An antibody Fv against a bifunctional nuclease family protein, change by change

An arginine sat on a strand of the target, a bifunctional nuclease family protein from Bacillota, offering a binder both a charged tip and a long flank to lean against. The rest of the site took in strands bearing aliphatic residues and a tryptophan, a stretch of helix, and a loop at the end of the chain. The binder was an antibody Fv, made of a heavy chain (HC) and a light chain (LC) variable domain.

The target sequence: MVQVTIERVGLDSTTDQGVIILADLSKTTIIPIWVRTLEASAIALPLQGVVPPRPLTHDLLLEVIKKLGAKVVMVLIRELKDEVFYASLVLDVDGEREEIDCRPSDAMALALRAEAPIYVADSVIMEAGIPAEDSQIQ

The starting design: VH: QVQLQQWGAGLLKPSETLSLTCAVYGGTLILEYWSWIRQPPGKGLEWIGEINYGGKTSYNPSLKSRVTMSVDTSKNQFSLKVSSVTAADTAVYFCARDHFGGGGLEVWGKGTTVTVSS VL: QSVLTQPPSASGTPGQRVSISCSGSSSNSRFYFVWWYQQLPGTAPKLLIFFNNKRPSGVPDRFSGSKSGTSASLAISGLRSEDEADYYCAASESGFGTVVFGTGTKVTVL

Every verdict on binding below was computed from predicted structures, and nothing was measured. Residues are numbered sequentially along each chain, not by an antibody scheme. Each mutant was made from the best design so far, called the template, and compared with it.

Once HC L31Y+E32L was made, the binder was predicted to grip the target about as tightly as the template did. HC Leu31 had rested against target Leu11 and the helix residues Ser41, Ala44 and Leu45, with a backbone hydrogen bond to Gln48. Tyrosine kept all of this. The new HC Leu32 settled against target Leu11, which the glutamate had only grazed. Elsewhere, HC Ile30 reached target Leu45 while HC Phe100 left target Gly10. The extra hydrophobic contact apparently brought no net benefit, and neither change was kept.

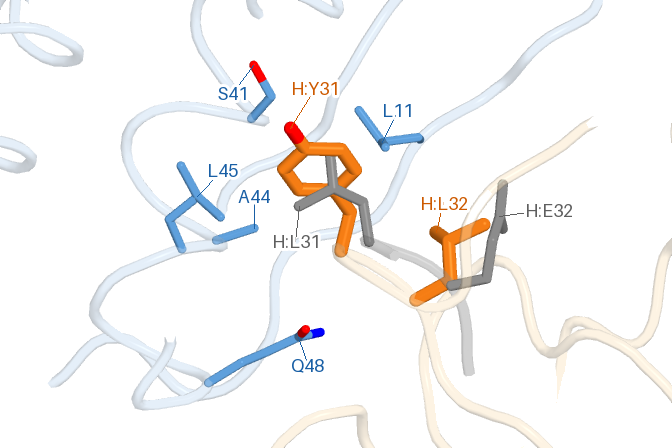
HC L31Y+E32L beside target Leu11, Ser41, Ala44, Leu45 and Gln48, with old side chains in gray, new ones in orange and target residues in blue. The close-ups each come from a single predicted structure, whose polar contacts are dashed; some don't hold up in repeat predictions, and the text doesn't count them.

LC R30D was predicted to weaken binding. LC Arg30 had lain against target Ala132, but with aspartate the complex could not be placed reliably, so there were no new contacts to read. One possible cause is repulsion, since target Ala132 is followed by the acidic Glu133 and Asp134. The arginine stayed.

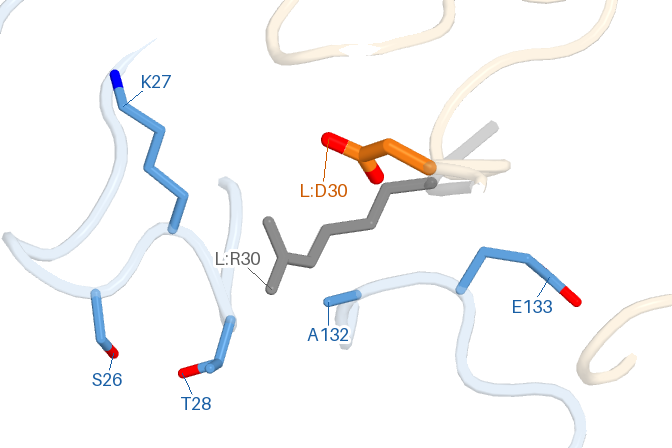
LC R30D with target Ser26, Lys27, Thr28, Ala132 and Glu133.

Judged against the template, LC F31G diminished the modelled binding. LC Phe31 had no consistent contact with the target, and the glycine mutant gave no dependable pose, so the contacts do not explain the loss. Replacing a large ring with the most flexible residue may have loosened CDR-L1, whose neighboring residues did touch the target. The change was dropped.

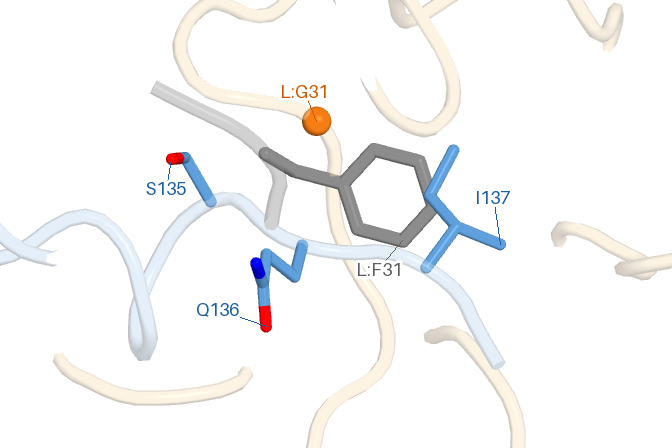
LC F31G with target Ser135, Gln136 and Ile137.

For HC V53 in place of tyrosine, the change Y53V, the computed verdict was a gain. HC Tyr53, in CDR-H2, had leaned on Val50 in a target loop. The smaller valine met target Gln48 on the adjoining helix instead, and the binder shifted on the target. The benefit may have come from that new seating as much as from the valine's own contact. This mutant became the template.

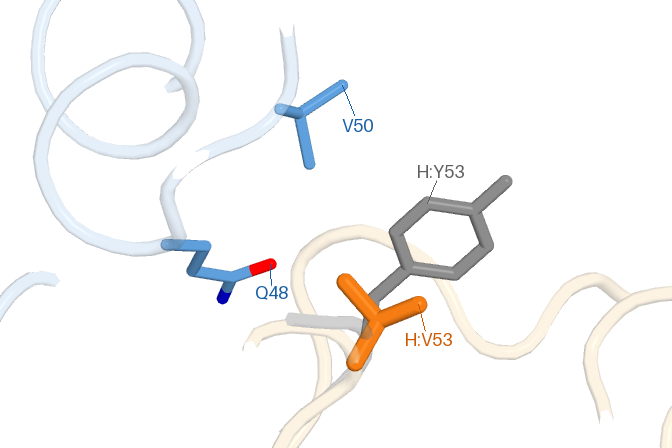
HC Y53V beside target Gln48 and Val50.

The mutant HC H99L + LC Y32W was a better predicted binder than the template. LC Tyr32 had touched target Ile30 and Ala132. Tryptophan kept both, spread over target Glu7, Ile21, Ala23 and Lys27, and made a backbone hydrogen bond to Ser135. In CDR-H3, HC Leu99 preserved the histidine's packing and backbone pairing with target Leu11, but gave up its side-chain hydrogen bond to that residue and its contact with Asp12.

The pose moved again. LC Phe33 picked up target Ile21, LC Phe96 reached target Glu7, and LC Lys67 bonded to the backbone of target Glu133, while HC Gly54 lost a backbone bond to target Gln48. A broad indole covering a largely nonpolar patch is an appealing explanation, but neither change was tried alone, so the credit belongs to the pair. Both were carried forward.

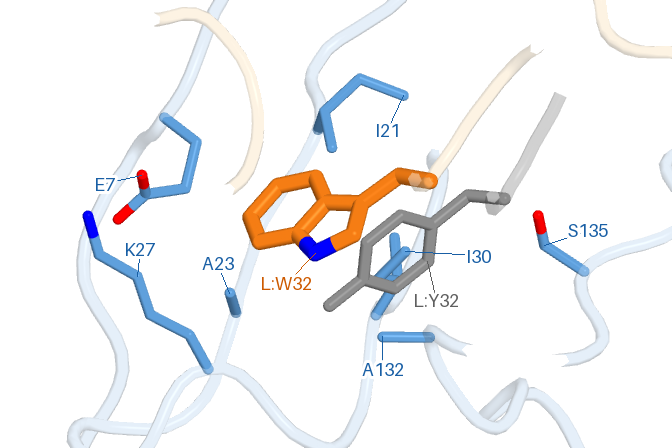
LC Y32W among target Glu7, Ile21, Ala23, Lys27, Ile30, Ala132 and Ser135.

With HC I30F in place, the binder was expected to hold the target more tightly than the template did. Isoleucine and phenylalanine both lay against target Leu45, and the differences appeared elsewhere. HC Glu32 gained hydrogen bonds to the side chain and backbone of target Ser13, and HC Arg97 formed a salt bridge with target Asp12, while HC Leu99 lost its packing and backbone bond with target Leu11. The larger ring may have nudged the heavy-chain loops toward these polar partners. Phenylalanine joined the template.

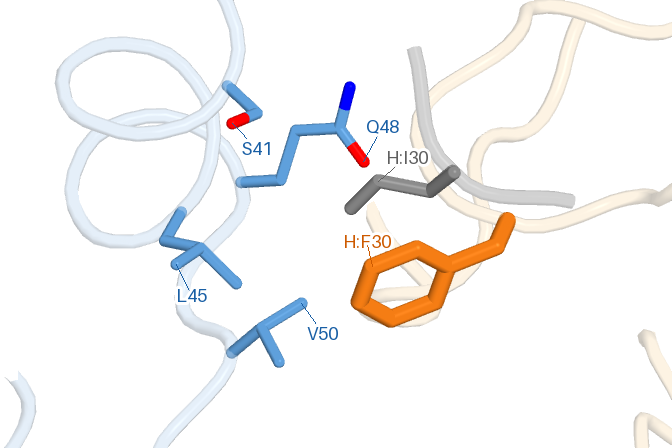
HC I30F with target Ser41, Leu45, Gln48 and Val50.

LC R30Q was predicted to leave binding about unchanged. In this template LC Arg30 only brushed target Lys27, Thr28 and Glu133, and glutamine just skimmed Lys27. Taken with the earlier aspartate, this suggests that the position did not need a positive charge, though it may have been a poor place for a negative one. The template kept its arginine.

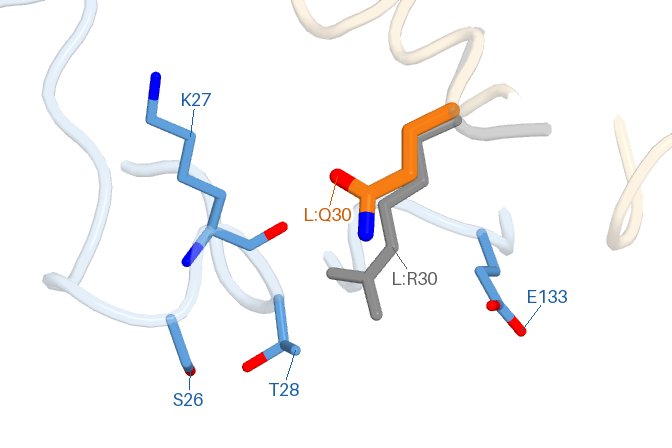
LC R30Q with target Ser26, Lys27, Thr28 and Glu133.

Compared with the template, HC L99I reduced the computed binding. Both isomers touched target Asp12, and isoleucine even recovered the backbone hydrogen bond with target Leu11, so the contacts offer no clear reason. Isoleucine branches closer to the backbone, which perhaps suited the shape of CDR-H3 less well. An added hydrogen bond did not guarantee a better prediction, and leucine stayed.

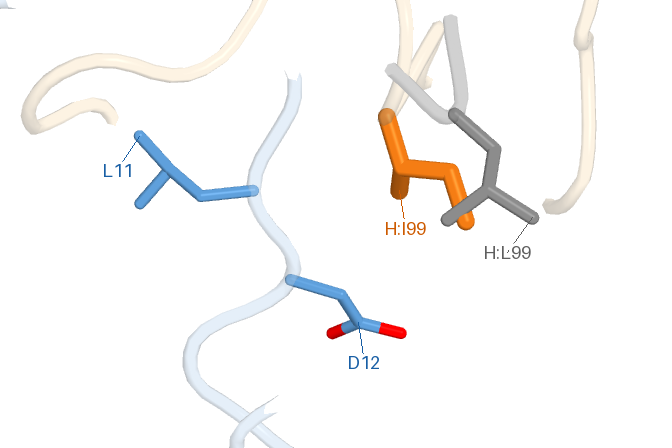
HC L99I beside target Leu11 and Asp12.

For HC V53Y, which restored the starting residue, the prediction came out as a gain. By now HC Val53 had only a glancing contact with target Gln48 and Val50. Tyrosine reached Val50 and made a backbone hydrogen bond to Gln48. That target glutamine also gained packing from HC Leu31 and a bond from the backbone of HC Gly54.

Valine had beaten tyrosine earlier, but three other changes had since entered the template and the pose had moved. The preferred side chain here seems to have depended on how the rest of the binder sat, which makes a position worth revisiting after its surroundings change. The tyrosine mutant became the template.

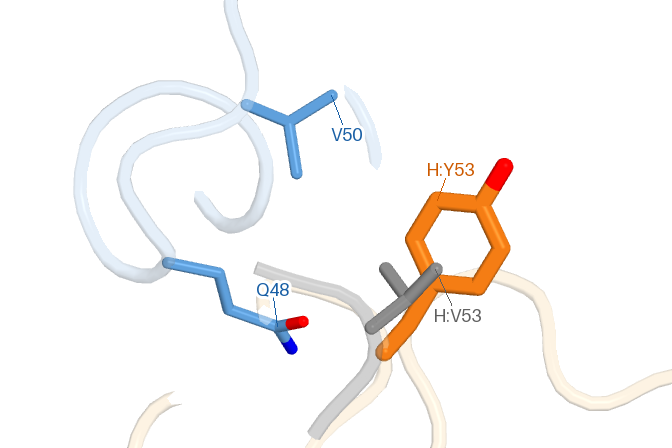
HC V53Y beside target Gln48 and Val50.

The LC K54T mutant was modelled as about as good a binder as the template. LC Lys54 had lain along target Ile137 and hydrogen bonded to its backbone, whereas the shorter threonine made no lasting contact. Those interactions, near the very end of the target chain, were probably worth little, as is common for flexible groups that water can also satisfy. The change was not adopted.

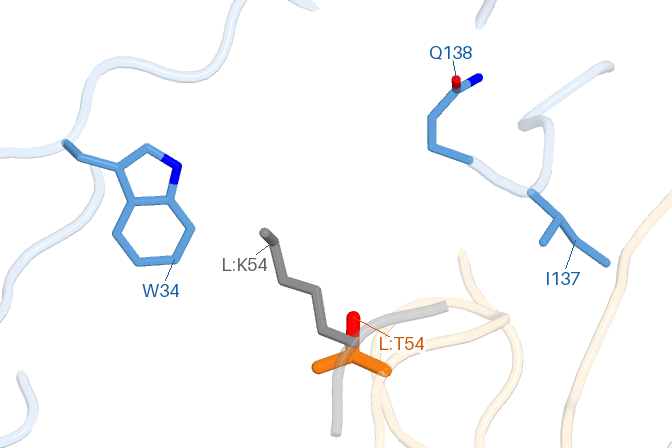
LC K54T with target Trp34, Ile137 and Gln138.

Once HC L31G + LC F96S was made, the binder was predicted to grip the target far more loosely than the template did. HC Leu31 had nestled among target Leu11, Ser41, Ala44, Leu45 and Gln48, and LC Phe96 had covered target Glu7, Arg8 and Ile21. The mutant had no trustworthy pose. Stripping hydrophobic bulk from two separate patches is a likely cause, although the damage cannot be divided between the changes. Both were discarded.

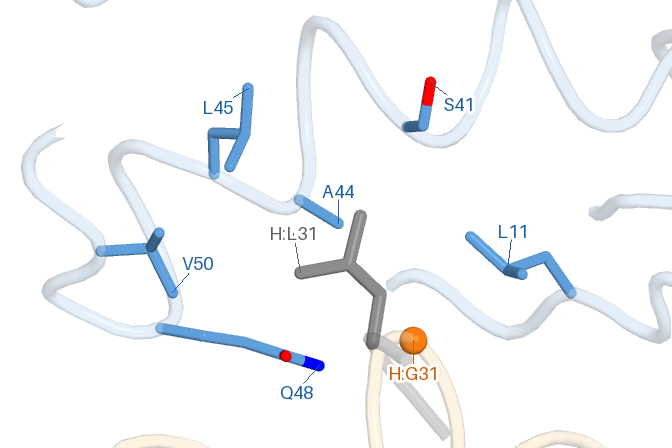
HC L31G with target Leu11, Ser41, Ala44, Leu45, Gln48 and Val50.

In the calculations, HC E50Y weakened binding. HC Glu50 had formed a salt bridge with target Arg8, the arginine on the strand, and tyrosine replaced it with a hydrogen bond. HC Tyr33 and the backbone of HC Phe100 also bonded to that arginine, and LC Phe33 reached target Ser135. Meanwhile HC Leu31 stopped packing against target Gln48, and HC Glu32 drew away from target Leu11 and Asp12. Neutral hydrogen bonds seemingly could not make up for a complementary charge and the lost packing, so the glutamate remained.

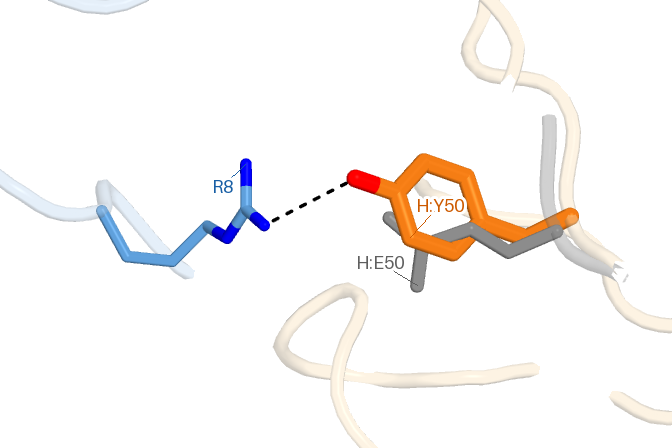
HC E50Y beside target Arg8.

Set against the template, HC E32Y greatly diminished the predicted binding. HC Glu32 had sat close to the like charge of target Asp12, but it had also hydrogen bonded to the side chain and backbone of target Ser13. Tyrosine kept only the contact with target Leu11. The pose shifted, and although HC Phe30 gained target Ser41, HC Leu31 lost its packing against target Ala44, Leu45 and Gln48.

Leucine had been tolerated at HC position 32 in the first mutant, alongside another change and before the Ser13 bonds appeared. The trouble here may therefore have been the loss of those bonds, a bulky ring prying its neighbor off the helix, or both. The template was left as it was.

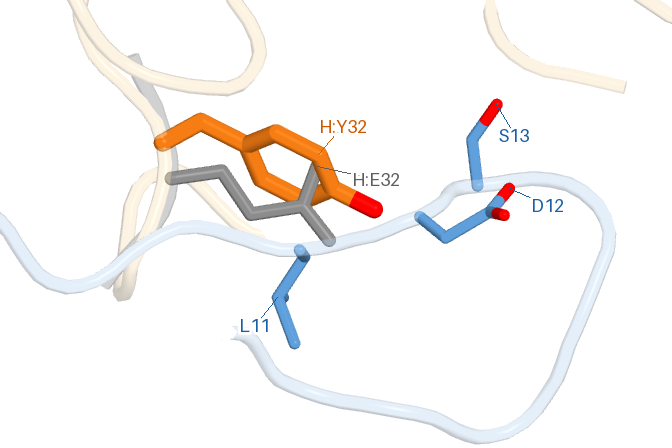
HC E32Y with target Leu11, Asp12 and Ser13.

For LC F51D, the computed verdict was a large loss. LC Phe51 had pressed against target Trp34 and Ile137, while aspartate found no stable partner. A small charged group is a poor match for such a nonpolar surface, and losing this support probably unseated the binder. In the shifted pose, HC Leu31 traded target Ala44, Leu45 and its bond to Gln48 for a contact with Ala40, and HC Leu99 regained its backbone bond with target Leu11. Phenylalanine was retained.

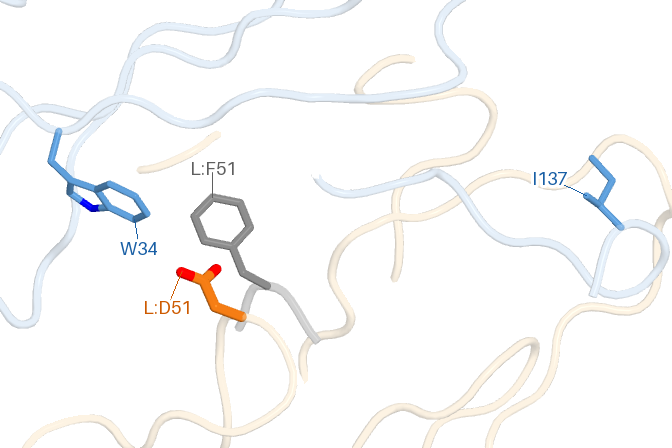
LC F51D with target Trp34 and Ile137.

The best design overall was the template that emerged from HC V53Y. With that position back at tyrosine, it differed from the start by HC I30F + HC H99L + LC Y32W. It was predicted to bind far better than the starting design, and its interface was modelled with confidence.

The final design: VH: QVQLQQWGAGLLKPSETLSLTCAVYGGTLFLEYWSWIRQPPGKGLEWIGEINYGGKTSYNPSLKSRVTMSVDTSKNQFSLKVSSVTAADTAVYFCARDLFGGGGLEVWGKGTTVTVSS VL: QSVLTQPPSASGTPGQRVSISCSGSSSNSRFWFVWWYQQLPGTAPKLLIFFNNKRPSGVPDRFSGSKSGTSASLAISGLRSEDEADYYCAASESGFGTVVFGTGTKVTVL

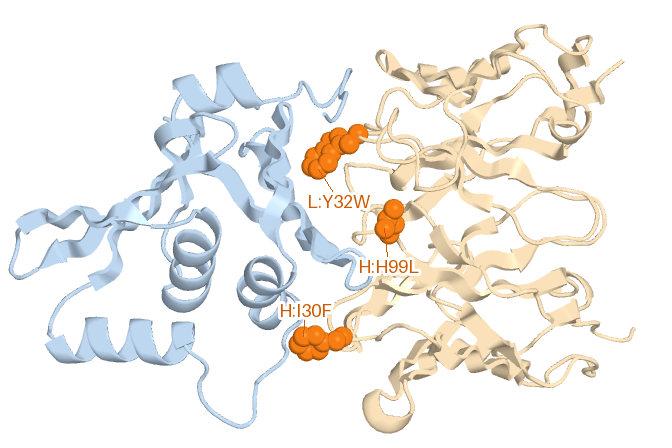
The whole final complex, with the target in pale blue, the binder in pale orange and the side chains that differ from the start as orange spheres.

For this target, the predictions favored hydrophobic cover on several patches. HC Leu31 sat between target Leu11 and the helix, with phenylalanine preferred to isoleucine beside it at HC position 30. LC Phe51 covered target Trp34 and Ile137, and HC Phe100, which was never varied, spanned the target strands from Gly10 to Trp34. LC Trp32 and LC Phe96 covered the area around target Glu7, Ile21 and Ile30, though they, like HC Leu31, were only changed as part of a pair. Among polar contacts, the predictions favored HC Glu50 opposite target Arg8 and HC Glu32 bonded to target Ser13, with HC Arg97 pairing with target Asp12 in the final model. Leucine beat isoleucine at HC position 99, and tyrosine suited HC position 53 once the other changes were in place.

The predictions left room for glutamine at LC position 30 and threonine at LC position 54. They argued against aspartate at LC positions 30 and 51, tyrosine in place of HC Glu32 or Glu50, shrinking HC Leu31 and LC Phe96 together, and glycine in place of LC Phe31, which seemed to matter even without a steady hold on the target.